# Side-chain changes in a minibinder against a Bacillaceae anti-anti-sigma factor

The starting design was a 67-residue minibinder that lay against its target, an anti-anti-sigma factor from Bacillaceae, using two strands, a long acidic loop and two helices. All structures and binding effects described here were computed, and none was tested by experiment.

Target sequence: MGLFKILYLKEDITLKNAHELKRKITRLVNGNSTYIILNMEKVGYINGLGLEIIIQSSIIARKKNKEIVITNIGSSLRESFHTTKLSTFIKWFDSDREAIAYCQQNNS

Starting binder: SYRVRINGVEVEVIDLNEPDEEEEEEELSEAAMRRRFIRFLRELIRETELDERLRDFLIHILPLVTQ

The predicted pose of the binder on its target:
């Protein structure tokens, strides 16, 4: 039984891959993991649809007593997340290691 | 997908581009996906047990995503 899963976003999120993002996040939220880490190391841009998917999926996860967290956000995305107030809703960390440490501390 | 060990825990890593085991379903248009998201937000705002931080966040973003 896995407590953690990491979804590695390999590129910018646009219409080209938004459906795949939704499918994979949905599968993880419906699966056996309690914590889902969205690693954004390779992501310089996310379109509105991508943000909507992440927001919706985070809300659904919380209703299932799961949590989506974000890691490795670059400087350009930090400004976007601040403007939309996403940072007040979804926790984010500089690294996967820090996110896992947080989740391990809160695991019951 | 592959597994790595982080903080003494084995963690599965899935790349976004990884093929799925199941066949893909018909994909919705961007407009259809947005309409479903807006409907989801409006239904959620009507829930009586809504966390206040979440409510404040939804009130902030709903005008940004609606026409």
């Amino acid at each position: 039984m896995g407590l953690f899963k990491i979804l590695y976003l390999k590129e910018d999120i646009t219409l080209k891959n938004a459906h795949e993002l939704k499918r994979k996040i949905t599968r993880l939220v419906n699966g056996n993991s309690t914590y889902i880490i969205l690693n954004m190391e390779k992501v310089g841009y996310i379109n509105g649809l991508g943000l909507e998917i992440i927001i919706q999926s985070s809300i659904i996860a919380r209703k299932k007593n799961k949590e989506i967290v974000i890691t490795n956000i670059g400087s350009s995305l930090r400004e976007s997340f601040h403007t939309t107030k996403l940072s007040t809703f979804i926790k984010w960390f500089d690294s996967d290691r820090e996110a896992i440490a947080y989740c391990q501390q809160n695991n019951s | 997908s592959y597994r790595v060990r982080i903080n003494g825990v084995e963690v599965e890593v899935i790349d976004l581009n990884e093929p799925d085991e199941e066949e893909e379903e018909e994909e919705l248009s961007e407009a259809a996906m947005r309409r479903r998201f807006i409907r989801f937000l409006r239904e959620l705002i009507r829930e009586t047990e809504l966390d206040e931080r979440l409510r404040d966040f939804l009130i902030h973003i709903l005008p940004l995503v609606t026409q």

The binder's second strand paired with a target strand, with E12, I14 and L16 forming backbone hydrogen bonds to target I6 and Y8. In the loop, binder D20 formed salt bridges with target R23, K24 and R27. The first helix set M33, F37, F40 and L44 along the target helix running through L49, Q56 and I59. From the second helix, L54 and F57 reached a patch around target F89.

## 1. V13T/L16P/H60F

Predicted affinity fell sharply with V13T/L16P/H60F. In the parent, V13 rested on target I6, H60 on target K85, and L16 against target L9, N17, E20 and L21. The mutant could not be placed reliably. Proline lacks an amide hydrogen and may have disrupted the backbone pairing with target Y8, but its effect was not isolated.

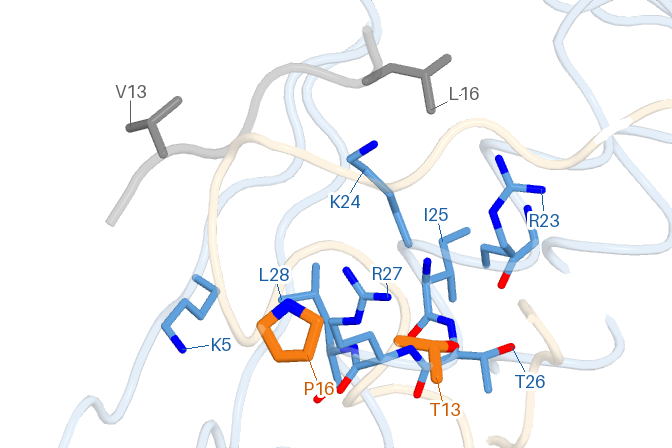
L16P and V13T on the parent's pose near target K5 and K24, with old side chains gray, new ones orange and target residues blue. These views use one predicted model apiece and draw its polar contacts as dashes; the text goes by what most predictions agree on, which may be fewer bonds.

## 2. F37M

F37M alone gave a large predicted loss. The ring had lain against target E52, I55 and Q56, and no dependable binding mode emerged without it. Methionine is also hydrophobic, so the site probably favored the breadth and rigidity of phenylalanine.

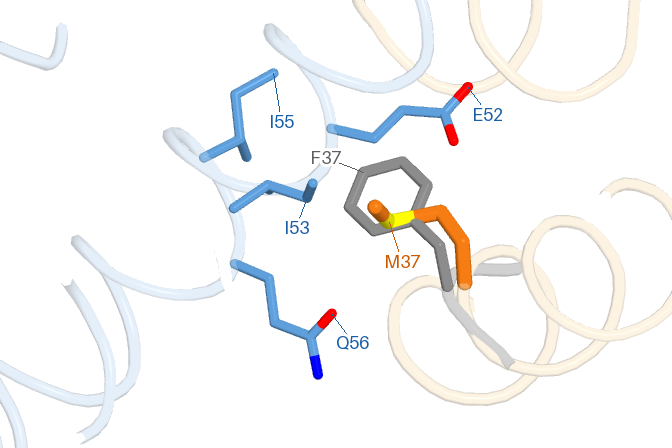
F37M on the parent's pose, beside target E52, I53, I55 and Q56.

## 3. E22G/F40A/H60F

E22G/F40A/H60F was predicted to weaken binding greatly. E22 had only grazed target R27, while F40 had covered target Q56, I59 and I60, and H60 had met target K85. The mutant's position was uncertain, and the loss could not be assigned to any one substitution.

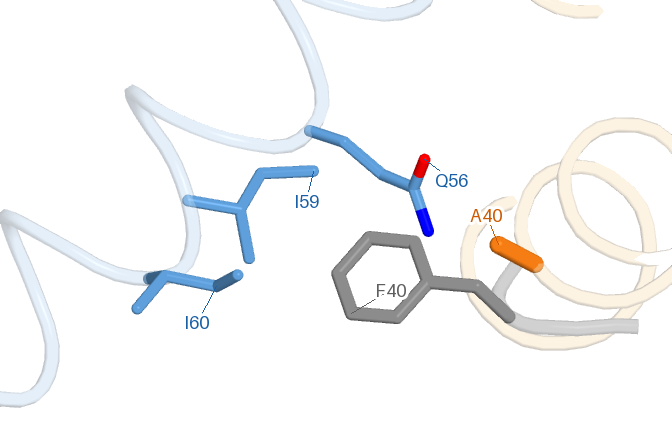
F40A beside target Q56, I59 and I60.

## 4. E12A/E30P/E47Y

A large predicted loss followed E12A/E30P/E47Y. The substitutions removed the charges that had paired E12 with target K5 and E47 with target K63, and put proline where the first helix met target L15 and L49. Lost attraction or an altered backbone could explain why no convincing complex was modeled.

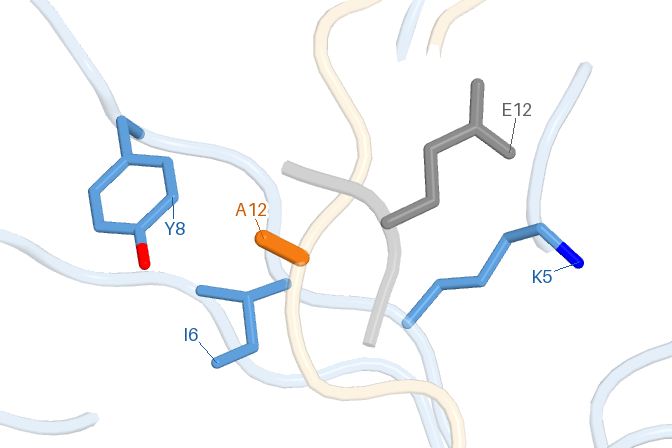
E12A with target K5, I6 and Y8.

## 5. E30M

E30M lowered predicted affinity. Methionine touched target L15 and L49 just as glutamate had, so the contacts did not explain the loss. Hydrophobic neighbors were not enough to make a hydrophobic replacement favorable.

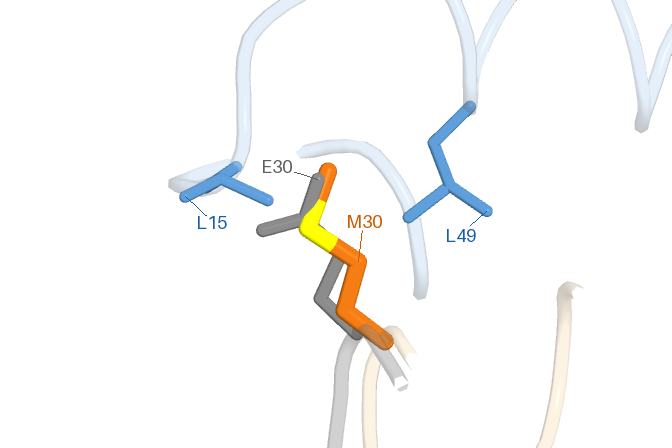
E30M next to target L15 and L49.

## 6. E22G/L28E/L44A

Predicted affinity rose with E22G/L28E/L44A, and this mutant became the parent. E28 kept the hydrogen bond to target H19, which ran through the binder's backbone. G22 gave up a marginal contact with target R27. A44 no longer reached target I59, but binder L58 now did. Binder N17 also met target K10, while binder R36 came near the like-charged target K22.

The smaller alanine may have let the helices settle differently, although none of the substitutions was tested alone.

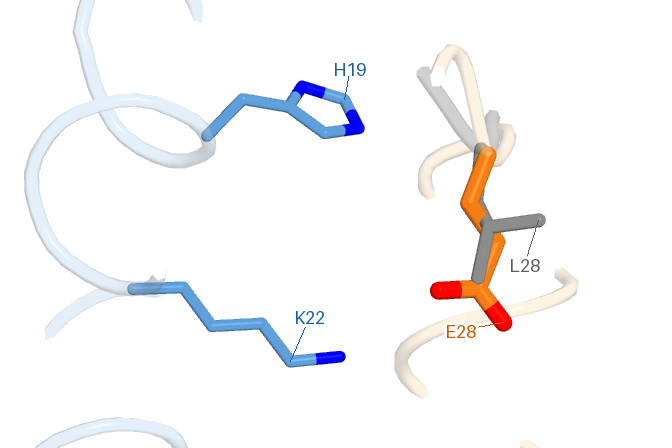
L28E near target H19 and K22.

## 7. L16K/E18I/F37L

L16K/E18I/F37L brought a steep fall in predicted affinity. K16 lost leucine's packing and backbone hydrogen bonds, merely brushing target K10 and K24. I18 lost the backbone hydrogen bond to target K24, and L37 kept target E52 and Q56 but not I55. Lysine probably suited the site by target L9 and L21 poorly, though the other substitutions may have contributed.

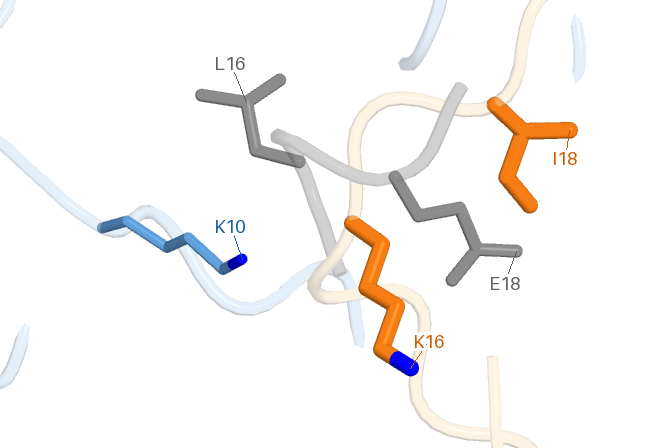
L16K and E18I near target K10, with the parent laid onto the mutant's pose.

## 8. E12Q/F40V/V65A

E12Q/F40V/V65A was predicted to weaken binding. Q12 preserved the strand pairing but lost the salt bridge to target K5. V40 reached target Q56 and I59 but not I60, and A65 gave up a faint contact with target E52. New packing of binder R36 on target Q56 and binder A44 on target I59 apparently did not compensate.

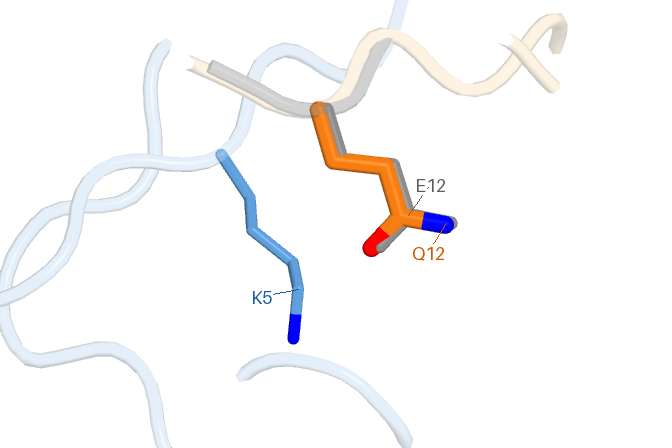
E12Q beside target K5.

## 9. I61N

I61N caused a large predicted loss. I61 had made only glancing contact with target I55, yet the mutant had no reliable placement. So little contact could hardly explain the result. Isoleucine may instead have supported the binder's own helical packing, a role for which asparagine is poorly suited.

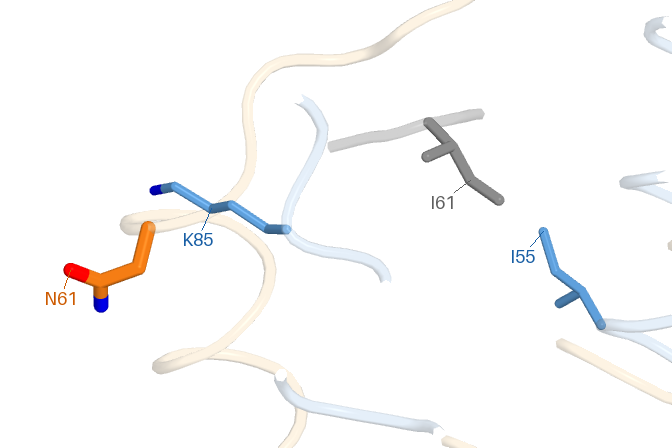
I61N on the parent's pose, near target I55 and K85.

## 10. F57W

Predicted affinity fell with F57W. Tryptophan retained the contacts with target I55, K85 and L86, reached target F89, and added a hydrogen bond to the backbone of target K85. These additions did not account for a loss; the larger ring may have fitted with some strain.

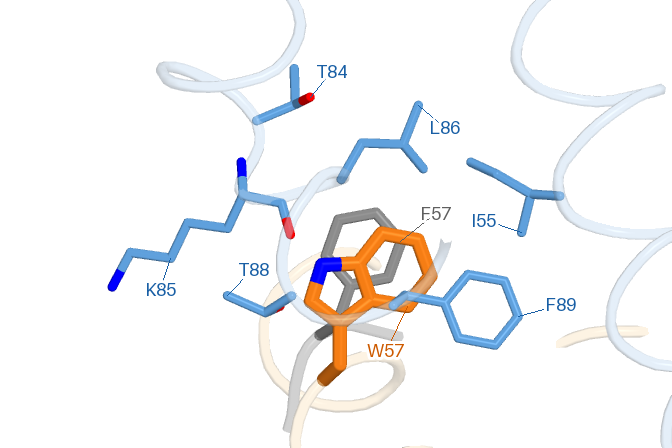
F57W among target I55, K85, L86 and F89.

## 11. E27P

E27P left predicted affinity about the same, and the parent was retained. Only a fleeting contact with target H19 disappeared, suggesting that this loop position contributed little and could accept proline's restricted backbone.

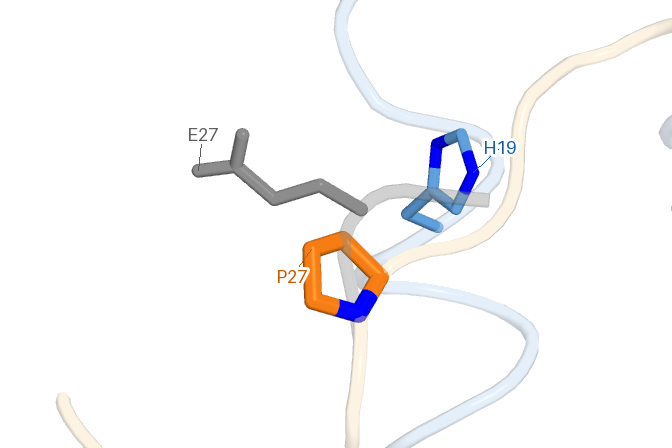
E27P near target H19.

## 12. V11R

V11R was predicted to weaken binding severely. Valine had nestled against target F4, K5 and I6, of which arginine kept only F4. Binder I6 and N7 also lost contacts around target R97 and I100. A long, positive side chain probably fitted badly in this largely hydrophobic site bordered by basic residues.

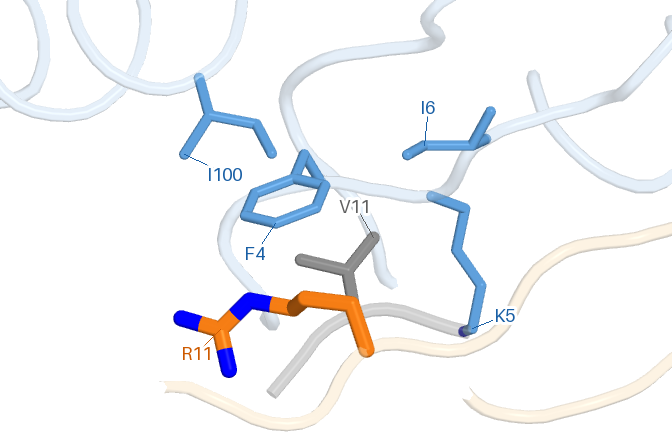
V11R with target F4, K5, I6 and I100.

## 13. V11I

V11I made no appreciable difference to predicted affinity and was not kept. Isoleucine held all of valine's contacts and extended to target I100. Set against V11R, this suggested that the site needed a branched hydrophobic residue but gained nothing from an extra carbon.

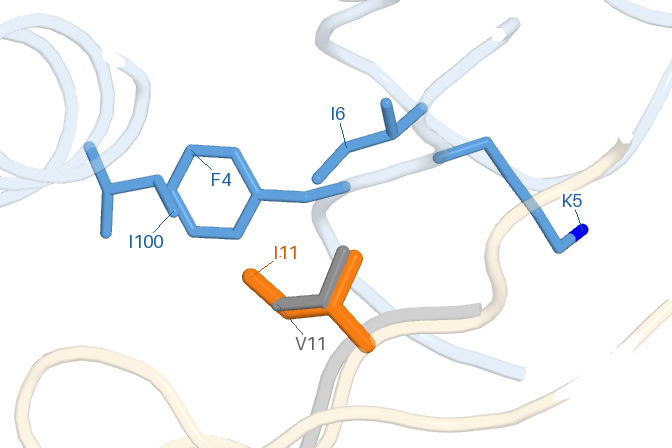
V11I with target F4, K5, I6 and I100.

## 14. E12Q

With E12Q alone, predicted affinity held steady, and the parent stayed. The salt bridge to target K5 vanished while the backbone hydrogen bond to target I6 survived, so the charge appeared dispensable. The loss in mutant 8 therefore more likely involved F40V, V65A or the combination.

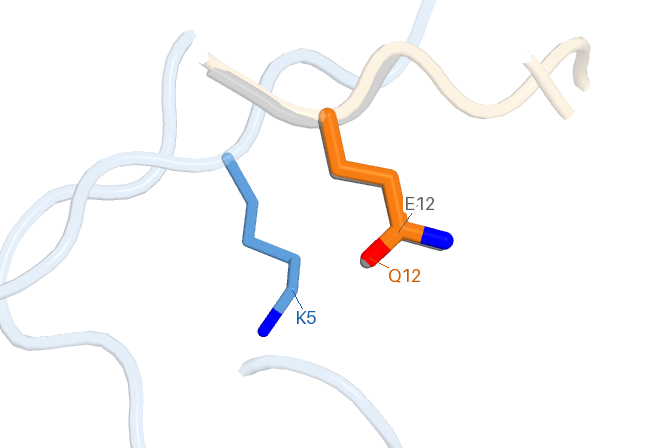
E12Q and the neighboring target K5.

## 15. D20E

D20E produced neither a predicted gain nor a loss and was set aside. Aspartate had formed salt bridges with target R23, K24 and R27. Glutamate bridged only to target R27 and leaned on target K24, suggesting that the full network was not required.

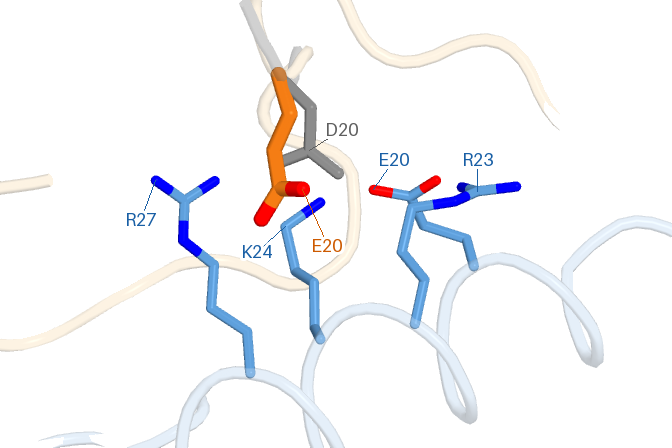
D20E among target E20, R23, K24 and R27.

## 16. E26P

Predicted binding was essentially unchanged by E26P, which was not carried forward. Neither residue made lasting contact with the target, and binder N17 parted from target K10 at no evident cost. Like its neighbor, this loop position tolerated proline.

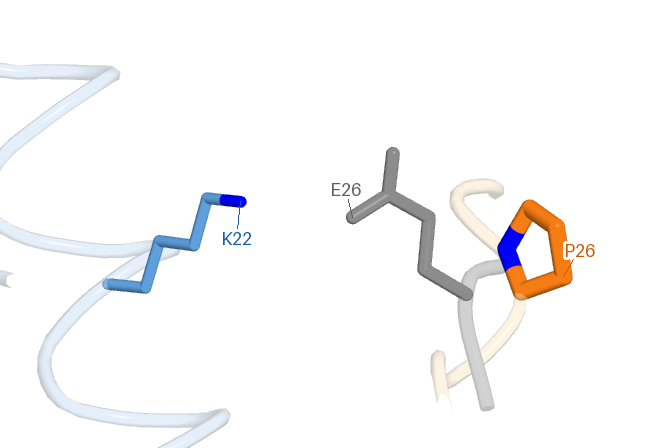
E26P with target K22.

## 17. L16M/L54E/I61E

L16M/L54E/I61E led to a predicted loss. M16 kept the backbone pairing with target Y8 and reached target I13, but lost its contact with target E20 and hydrogen bond to target K24. E54 stayed on target F89 and gained a salt bridge to target R62, while E61 only skimmed target K85.

Elsewhere, binder F37 left target I55 and binder L58 shifted from target I59 to F89. The new charges may have displaced the helices, but their effect was not separable from that of L16M.

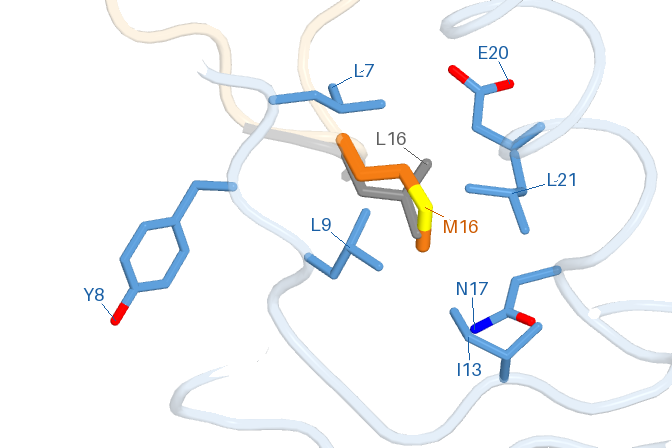
L16M among target Y8, L9, I13, N17, E20 and L21.

## 18. F40T

F40T was predicted to strengthen binding, and the mutant became the parent. Threonine gave up target I60 but stayed against target Q56 and I59, adding a hydrogen bond to that glutamine. Binder A44, L54 and L58 gained contacts with target I59, R62 and F89, respectively.

A smaller side chain may have let the helices sit closer, with the hydroxyl supplying a polar partner. Alanine and valine lack that group and had appeared in mutants with predicted losses, although always alongside other substitutions.

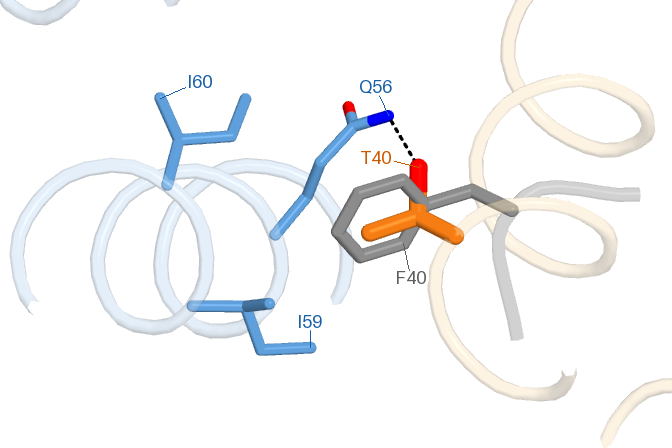
F40T beside target Q56, I59 and I60.

## 19. V11I/D20E/R36E

V11I/D20E/R36E left predicted affinity about level and was not adopted. Binder I11 again reached target I100, and binder E20 kept a salt bridge only to target R27. R36E turned a like-charge approach to target K22 into a salt bridge and added contacts with target Q56. However, binder M33 lost target I53 and binder E47 lost its bridge to target K63, which may have offset any benefit.

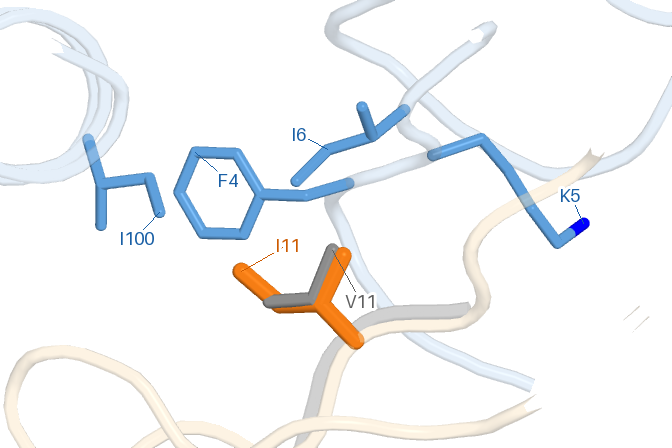
V11I surrounded by target F4, K5, I6 and I100.

## The final design and what the target favors

The best design was mutant 18, which carried E22G/L28E/F40T/L44A. It showed a large predicted gain over the start, and its interface was modeled with confidence.

Final binder: SYRVRINGVEVEVIDLNEPDEGEEEEEESEAAMRRRFIRTLREAIRETELDERLRDFLIHILPLVTQ

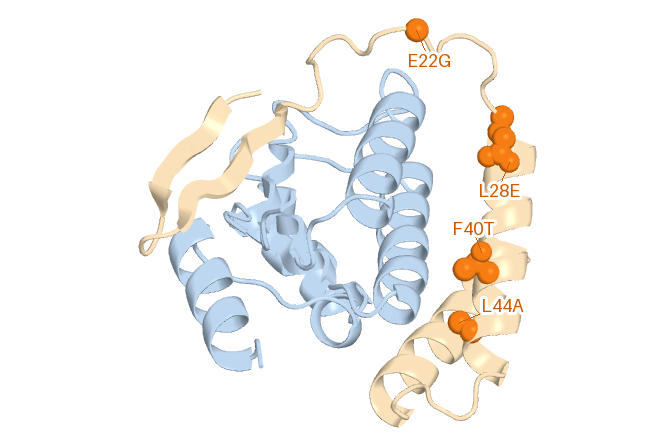
The final complex, with the target pale blue, the binder pale orange and side chains that differ from the start as orange spheres.

Along the target strand, the predictions favored intact backbone pairing through binder positions 12, 14 and 16, valine or isoleucine at 11, and leucine at 16. On the helices, they favored phenylalanine at 37 against target E52, I55 and Q56, phenylalanine at 57 by target L86 and F89, and isoleucine at 61. Position 40 did best with threonine, small and able to hydrogen-bond to target Q56, in a binder already carrying G22, E28 and A44. Glutamine at 12, glutamate at 20 and proline at 26 or 27 were tolerated without benefit.

The predictions argued against arginine at 11, methionine at 30 or 37, tryptophan at 57 and asparagine at 61. Proline or lysine at 16 and acidic residues at 54 and 61 also looked unfavorable, though they were seen only in combinations. Extra contacts or salt bridges did not reliably raise predicted affinity, and the fit of each side chain appeared to matter more.